Editing a minibinder against phosphopantetheine adenylyltransferase

Our target was bacterial phosphopantetheine adenylyltransferase.

Target sequence: MHQAICAGSFDPPTDGHINIVSRGLKMFDKVIVAVAMNTSKDTLFTVHERVEMLREIFADYQNVEIDAFEGLLVEYAKKRGVHTILRGLRTIGDYDYESQMALANKTLDPDIEFLYMMTEGKYAHISSSVIKEVIRFGGSGCGMIHPLVARRLKEKLLRKGS

Starting binder sequence: SKPMRELVKYLVSVEESDPKEVKANAKKRKEELLNLAGQIDDPNDILIFLSILAFQVEDKEIEKEVKAVSKEKISSEEKKKKLIKLLDKLLNN

Predicted starting complex, target first:
């Protein structure tokens, strides 16, 4: 069985994330979508909320597992017996950063491989800040986030007295 | 190595944070970060760490200087010394 881990904050999950996972399933028998439990930065959604959104998004997928992990990604991958990390790239600047982070992780575990997929053009503009702005101004988020994510995001952002 | 593991943990802890907040955090932990970098034997590991941190804090001058050091034909000891000086410079800017 060939497996890959797609790790990230997923705060919130986006259509770009869904696209990368879906394309990963053309190359791998199983993709683990792993929510990073990074306690040192503020997130809009709790880990539980992010995991639940991902489980709903991928409910009809047979070969997607949703998980959460603490600590270093390469240590998590080793525990899972998975040797491939799948990530998306949006820009050339992302490539410089991502390649250096991949090198950093390989110094810790040389058996881990990073596989990068270029983000499709229609998802290249999707970011957490853009999505939040669209929702704050009454946009639906269509084409950027799943409808259930848009609903949850409205609850978090608009109920603060917009 | 253990020092490199701690430096990577640090980079992960500030990932996706605002550059000004990363800069302030790194300056607050200056002595810890310099001590860990000093324990690293392979200057290429220090290079990797410094490249990422300079990018995260958006210090374009340090980014250029690190890239220049990576291309120099100098001893590992000399490369490490230069990279530690650049890290110190980054944390004092």

All the structures and binding outcomes described here came from computational prediction, and none was measured.

The first candidate changed binder serine 1 to valine. The serine sat in the terminal loop and only grazed the target's Leu108. The edit was predicted to be neutral, so the starting design remained our reference, meaning the best design so far. Valine found no lasting contact, which probably left its hydrophobic side chain little to contribute.

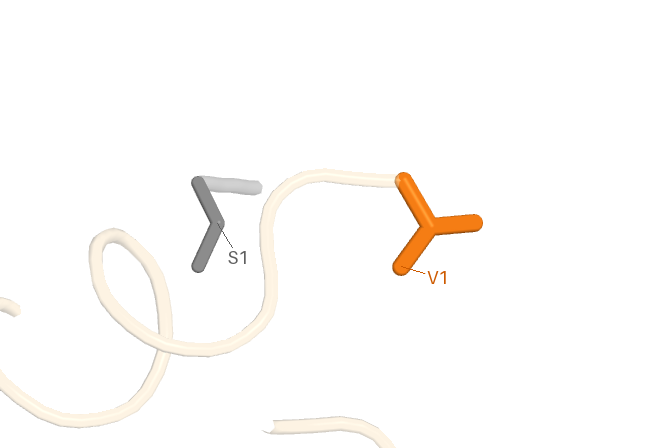
Serine 1 to valine, with the old binder overlaid on the new pose, the old side chain gray and the new one orange; target residues, blue in close-ups, were too distant to draw. Only one of the repeated predictions is pictured each time, with dashes for its possible hydrogen bonds; some don't hold up in repeat predictions, and the text doesn't count them.

Next came two edits in the binder's first helix, lysine 9 to tyrosine and serine 13 to glutamine. Lys9 had rested against target Leu72, and Ser13 had made a backbone hydrogen bond to target Ser40. The pair was predicted to be beneficial, and both edits entered the reference. Tyr9 covered the target's Gly71 as well as Leu72, while Gln13 kept the backbone bond. Elsewhere, binder Met4 gained contact with target Thr107 and Leu108, and binder Asp45 with Thr107. A flat ring may suit the surface over a glycine, but neither edit was tested alone.

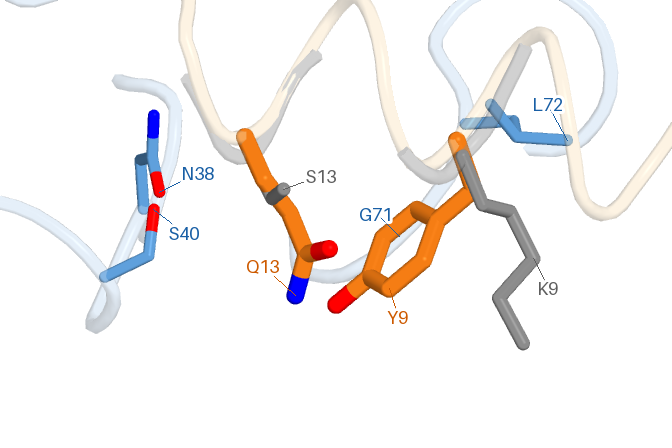
Lysine 9 to tyrosine and serine 13 to glutamine, with target Asn38, Ser40, Gly71 and Leu72.

Over in the binder's third helix, a candidate changed glutamine 56 to tyrosine, where the glutamine had leaned on target Tyr97. This was predicted to be severely damaging and was dropped. The new ring both touched Tyr97 and hydrogen bonded to it, and binder Glu16 gained a bond to target Ser9. However, binder Met4 lost target Thr107, and binder Glu15 lost Tyr97. Perhaps accommodating the ring shifted the wider interface.

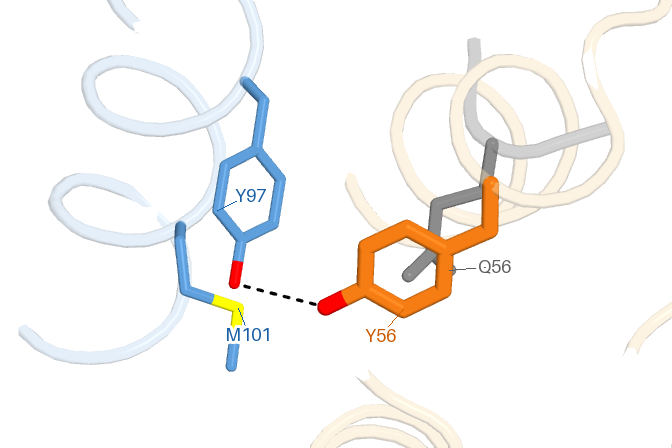
Glutamine 56 to tyrosine, beside target Tyr97 and Met101.

What about valine 14 to asparagine? This valine, in the binder's first helix, had no stable contact with the target. The edit was computed to be favorable and was carried forward. Asparagine made no stable contact either, so the contacts did not explain the gain.

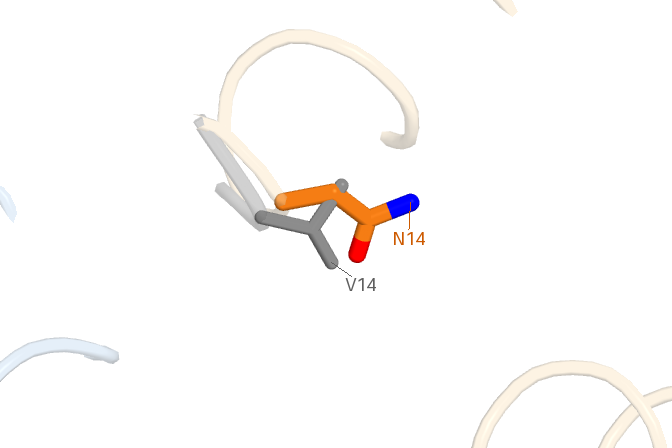
Valine 14 to asparagine, with no target residue near enough to draw.

In the loop after that helix, the next edit took binder serine 17 to glutamine. The serine had no regular partner on the target. The change was predicted to be tolerated, and the reference stood. Glutamine brushed the target's Ser40 and Lys41, apparently too lightly to matter.

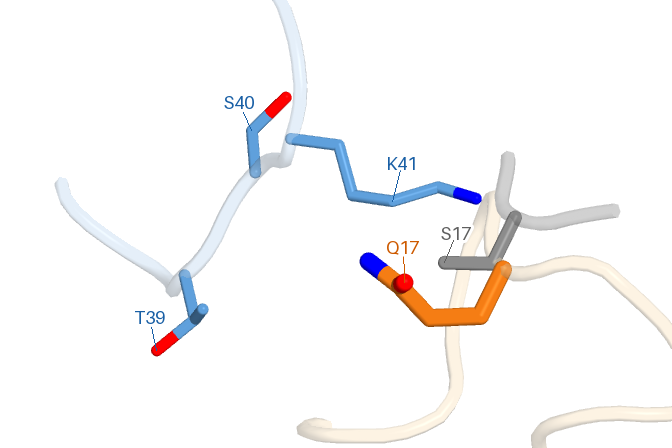
Serine 17 to glutamine, near target Thr39, Ser40 and Lys41.

Next door, a candidate changed binder glutamate 16 to arginine. The glutamate had formed a salt bridge with target Lys41. This candidate was expected to be a weaker binder and was set aside. Arginine merely skimmed target Ser9, and the likely cost was trading an attraction to the lysine for a charge of the same sign.

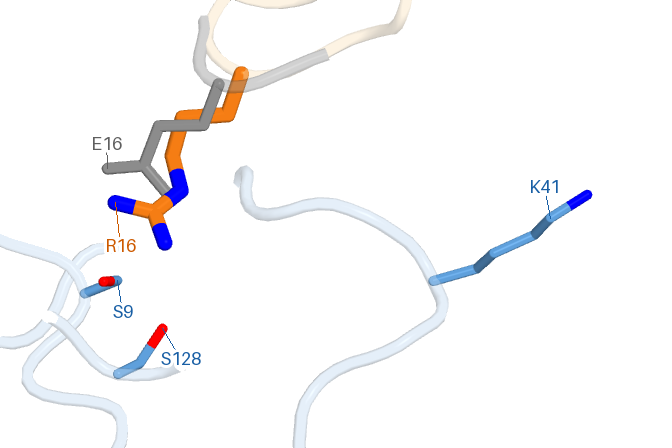
Glutamate 16 to arginine, with target Ser9, Lys41 and Ser128.

The following candidate combined tyrosine 9 to methionine with glutamate 15 to tyrosine. Binder Tyr9 had lain against target Gly71 and Leu72, while Glu15, in the binder's loop, had lightly touched target Lys41, Tyr97 and Met101. The combination was computed to be strongly unfavorable and was not kept. Yet Met9 retained the same neighbors, and Tyr15 pressed against target Tyr97 and Glu98, with hydrogen bonds to Arg87 and Glu98. Losing the ring at 9 or the charge at 15 may have outweighed these additions, but the two could not be separated.

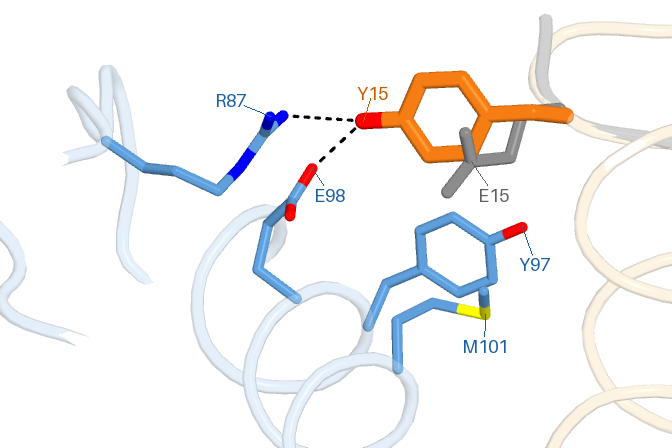
Glutamate 15 to tyrosine, among target Arg87, Tyr97, Glu98 and Met101.

Then came valine 8 to phenylalanine, in the binder's first helix, where the valine had nestled against target Ala104 and Leu108. The edit was predicted to be highly deleterious, leaving the reference unchanged. No reliable bound arrangement emerged, so there were no new contacts to interpret. Plausibly, a space that fitted valine against the target's helix could not hold an aromatic ring.

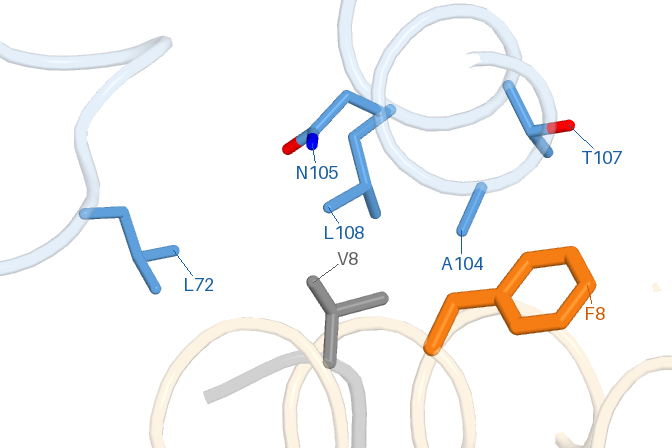
Valine 8 to phenylalanine, with target Leu72, Ala104, Asn105, Thr107 and Leu108.

Another pair changed binder methionine 4 to arginine and glutamate 15 to valine. Met4, early in the first helix, had sat against target Thr107 and Leu108, and Glu15 had its faint contacts with target Lys41, Tyr97 and Met101. The candidate was expected to be a much weaker binder and was discarded. It could not be placed on the target with confidence. A charge beside a leucine may have been costly, although removing the glutamate could also have been responsible.

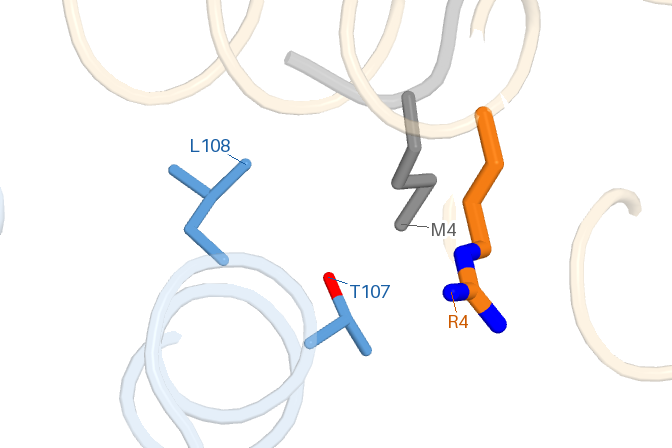
Methionine 4 to arginine, beside target Thr107 and Leu108.

Farther along the first helix, a candidate took binder valine 12 to tryptophan. The valine had only just reached target Leu72 and Met101. This edit was predicted to be very damaging, and the reference held. Tryptophan reached the target's Ala7, Ala36, Phe69 and Leu73, but binder Met4 lost target Leu108. Binder Glu15 gained a salt bridge to target Arg87 while also approaching the like charge of target Glu98. The large ring seemed to win its contacts by disturbing the fit elsewhere.

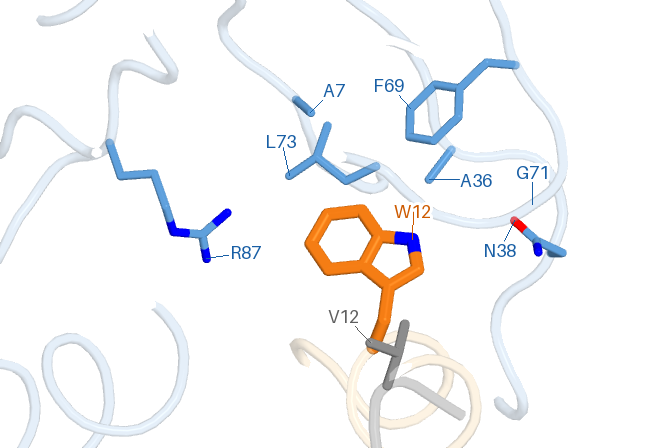
Valine 12 to tryptophan, with target residues including Ala7, Ala36, Phe69 and Leu73.

The next candidate paired glutamine 13 to serine with glutamate 15 to serine. Binder Gln13 had held the backbone bond to target Ser40, and Glu15 had grazed target Lys41, Tyr97 and Met101. Together the edits were computed to be highly unfavorable, and neither was retained. Ser13 had no persistent contact, and Ser15 only brushed Tyr97. Every pair that replaced Glu15 had now fared badly, suggesting that it mattered despite its light contacts, though it was never changed alone.

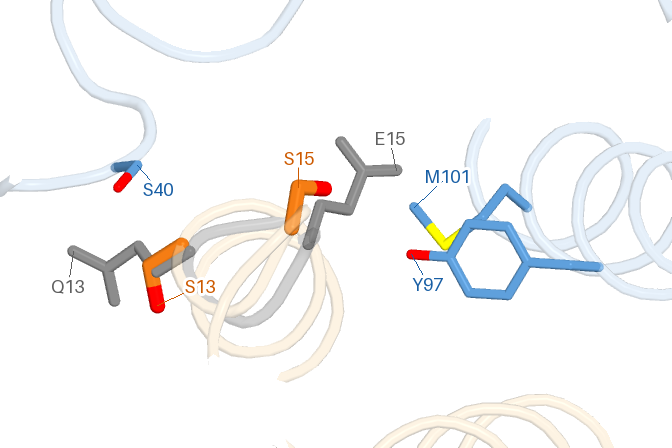
Glutamine 13 to serine and glutamate 15 to serine, with target Ser40, Tyr97 and Met101.

Back in the binder's third helix, the edit was phenylalanine 55 to methionine. The ring had rested on target Tyr97. The change was predicted to be advantageous and gave us a new reference. Methionine contacted the target's Asp96, Tyr97 and Gln100, and binder Ser51 also settled against Gln100. A flexible chain probably followed this helical surface better than a rigid ring.

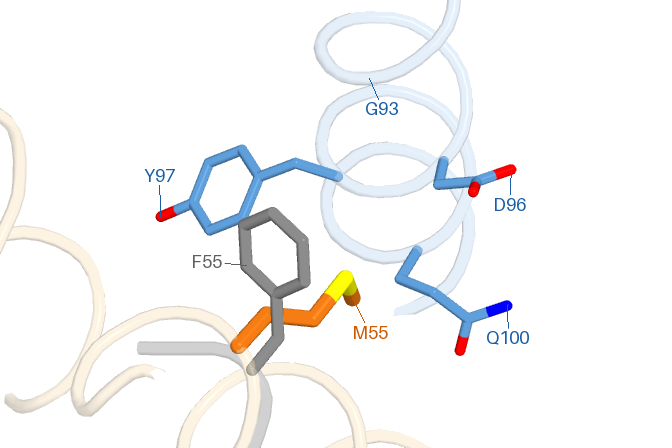
Phenylalanine 55 to methionine, with target Gly93, Asp96, Tyr97 and Gln100.

One turn away, a candidate changed binder isoleucine 52 to glutamine. The isoleucine had been tucked among target Tyr97, Gln100 and Met101. This was predicted to be strongly deleterious and went no further. The complex had no dependable geometry, and a reasonable guess was that a polar amide could not replace isoleucine's hydrophobic packing.

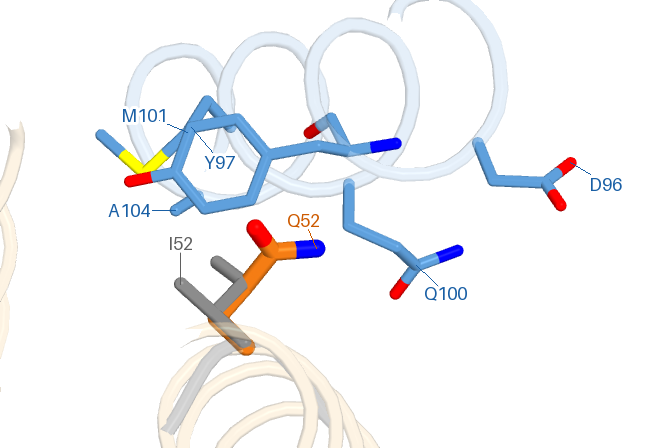
Isoleucine 52 to glutamine, overlaid on the earlier design's pose, with target Asp96, Tyr97, Gln100, Met101 and Ala104.

At the same position, with the same target neighbors, came isoleucine 52 to valine. It was predicted to be neutral, so the reference kept isoleucine. Valine preserved the contacts with target Tyr97, Gln100 and Met101, and binder Leu11 and Val12 also closed onto Met101. Hydrophobic character appeared to matter more here than the last bit of length.

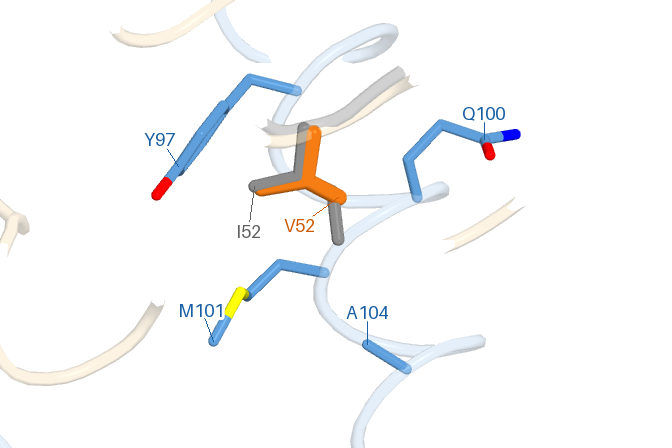
Isoleucine 52 to valine, with target Tyr97, Gln100, Met101 and Ala104.

A related candidate joined isoleucine 52 to valine with methionine 55 to valine. Between them, the old binder residues had covered target Asp96, Tyr97, Gln100 and Met101. The result was expected to be a weaker binder and was not adopted. Val52 kept its partners, but Val55 reached only Tyr97, and binder Glu15 lost a hydrogen bond to that tyrosine. Since Val52 alone had been tolerated, the shorter side chain at 55 was the likely cause.

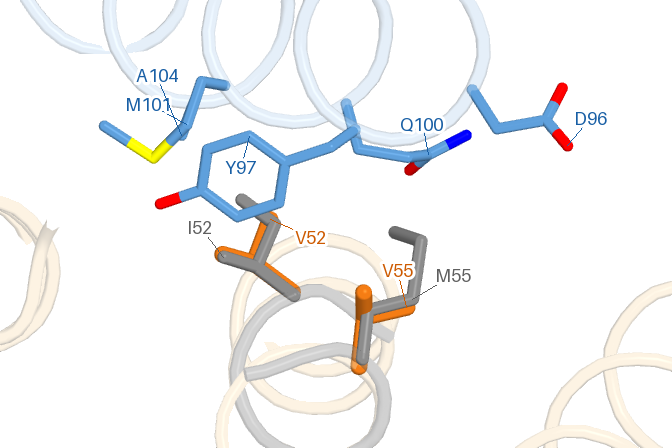
Isoleucine 52 to valine and methionine 55 to valine, with target Asp96, Tyr97, Gln100, Met101 and Ala104.

Returning to the first helix, a candidate changed binder valine 12 to glutamine. In the current reference, the valine made glancing contact with target Asn38, Leu72 and Met101. The edit was predicted to be beneficial and joined the reference. Glutamine lay against Leu72 and hydrogen bonded to the backbone of target Gly71 and Leu73. Binder Val8 gained contact with Leu72 and binder Tyr9 bonded to Asn38, although binder Glu15 lost its bond to target Tyr97 and binder Asp45 left target Thr107. A slender amide could apparently satisfy the target's backbone where valine was too short and tryptophan too bulky.

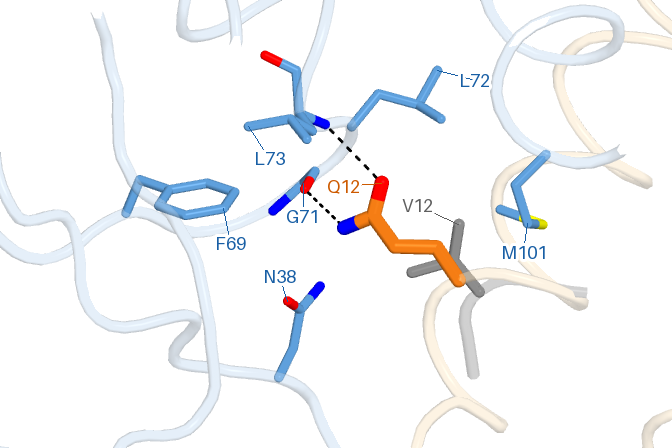
Valine 12 to glutamine, with target Asn38, Phe69, Gly71, Leu72, Leu73 and Met101.

In the binder's loops, a candidate combined serine 1 to asparagine with serine 17 to alanine. The serines had skimmed target Leu108 and Ser40, respectively. The pair was predicted to be neutral, and the reference stayed. Asn1 had no steady partner, Ala17 sat against target Ser40 and Lys41, and binder Gln12 added contact with target Leu73. These gains were presumably too small to count.

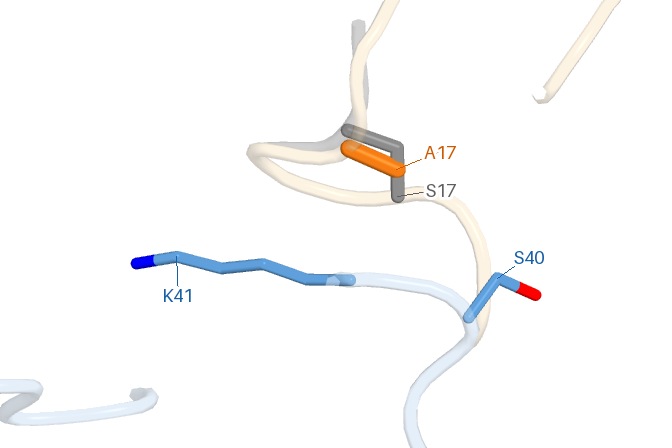
Serine 17 to alanine, beside target Ser40 and Lys41.

The best design therefore carried lysine 9 to tyrosine, valine 12 to glutamine, serine 13 to glutamine, valine 14 to asparagine and phenylalanine 55 to methionine. It was expected to be a much stronger binder than the starting design, and its interface was modelled with confidence.

Final binder sequence: SKPMRELVYYLQQNEESDPKEVKANAKKRKEELLNLAGQIDDPNDILIFLSILAMQVEDKEIEKEVKAVSKEKISSEEKKKKLIKLLDKLLNN

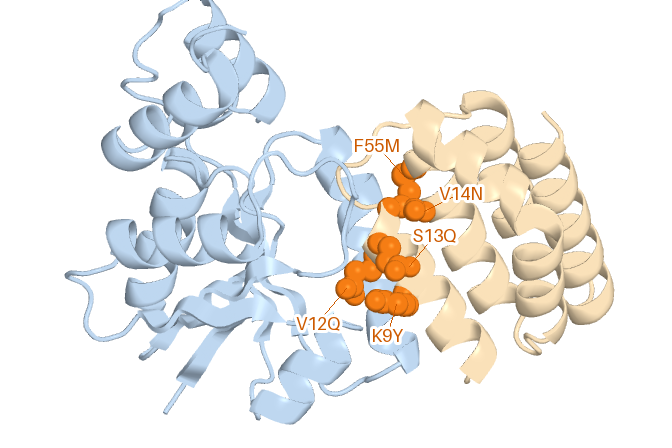
The final complex, with the target pale blue, the binder pale orange and side chains that differed from the start as orange spheres.

So what did this target want? In the binder's first helix, the predictions favored a compact hydrophobic residue at 8 against target Leu72, Ala104 and Leu108, and glutamine at 12 to bond with the target's backbone. Binder Met4, against target Thr107 and Leu108, and binder Tyr9, over target Gly71 and Leu72, extended that face, although they and Gln13 were tested only in pairs. Asparagine was preferred at 14, for reasons that remained unclear.

In the third helix, the predictions favored isoleucine or valine at 52, a long, flexible methionine at 55 and glutamine at 56, all gathered around target Tyr97. They also favored keeping the binder's loop acidic at 16, and probably at 15, while the edits at 1 and 17 made little difference. They argued against large rings at 8, 12 and 56, a polar residue at 52, a short one at 55 and a positive charge at 16, even where such a change brought new contacts.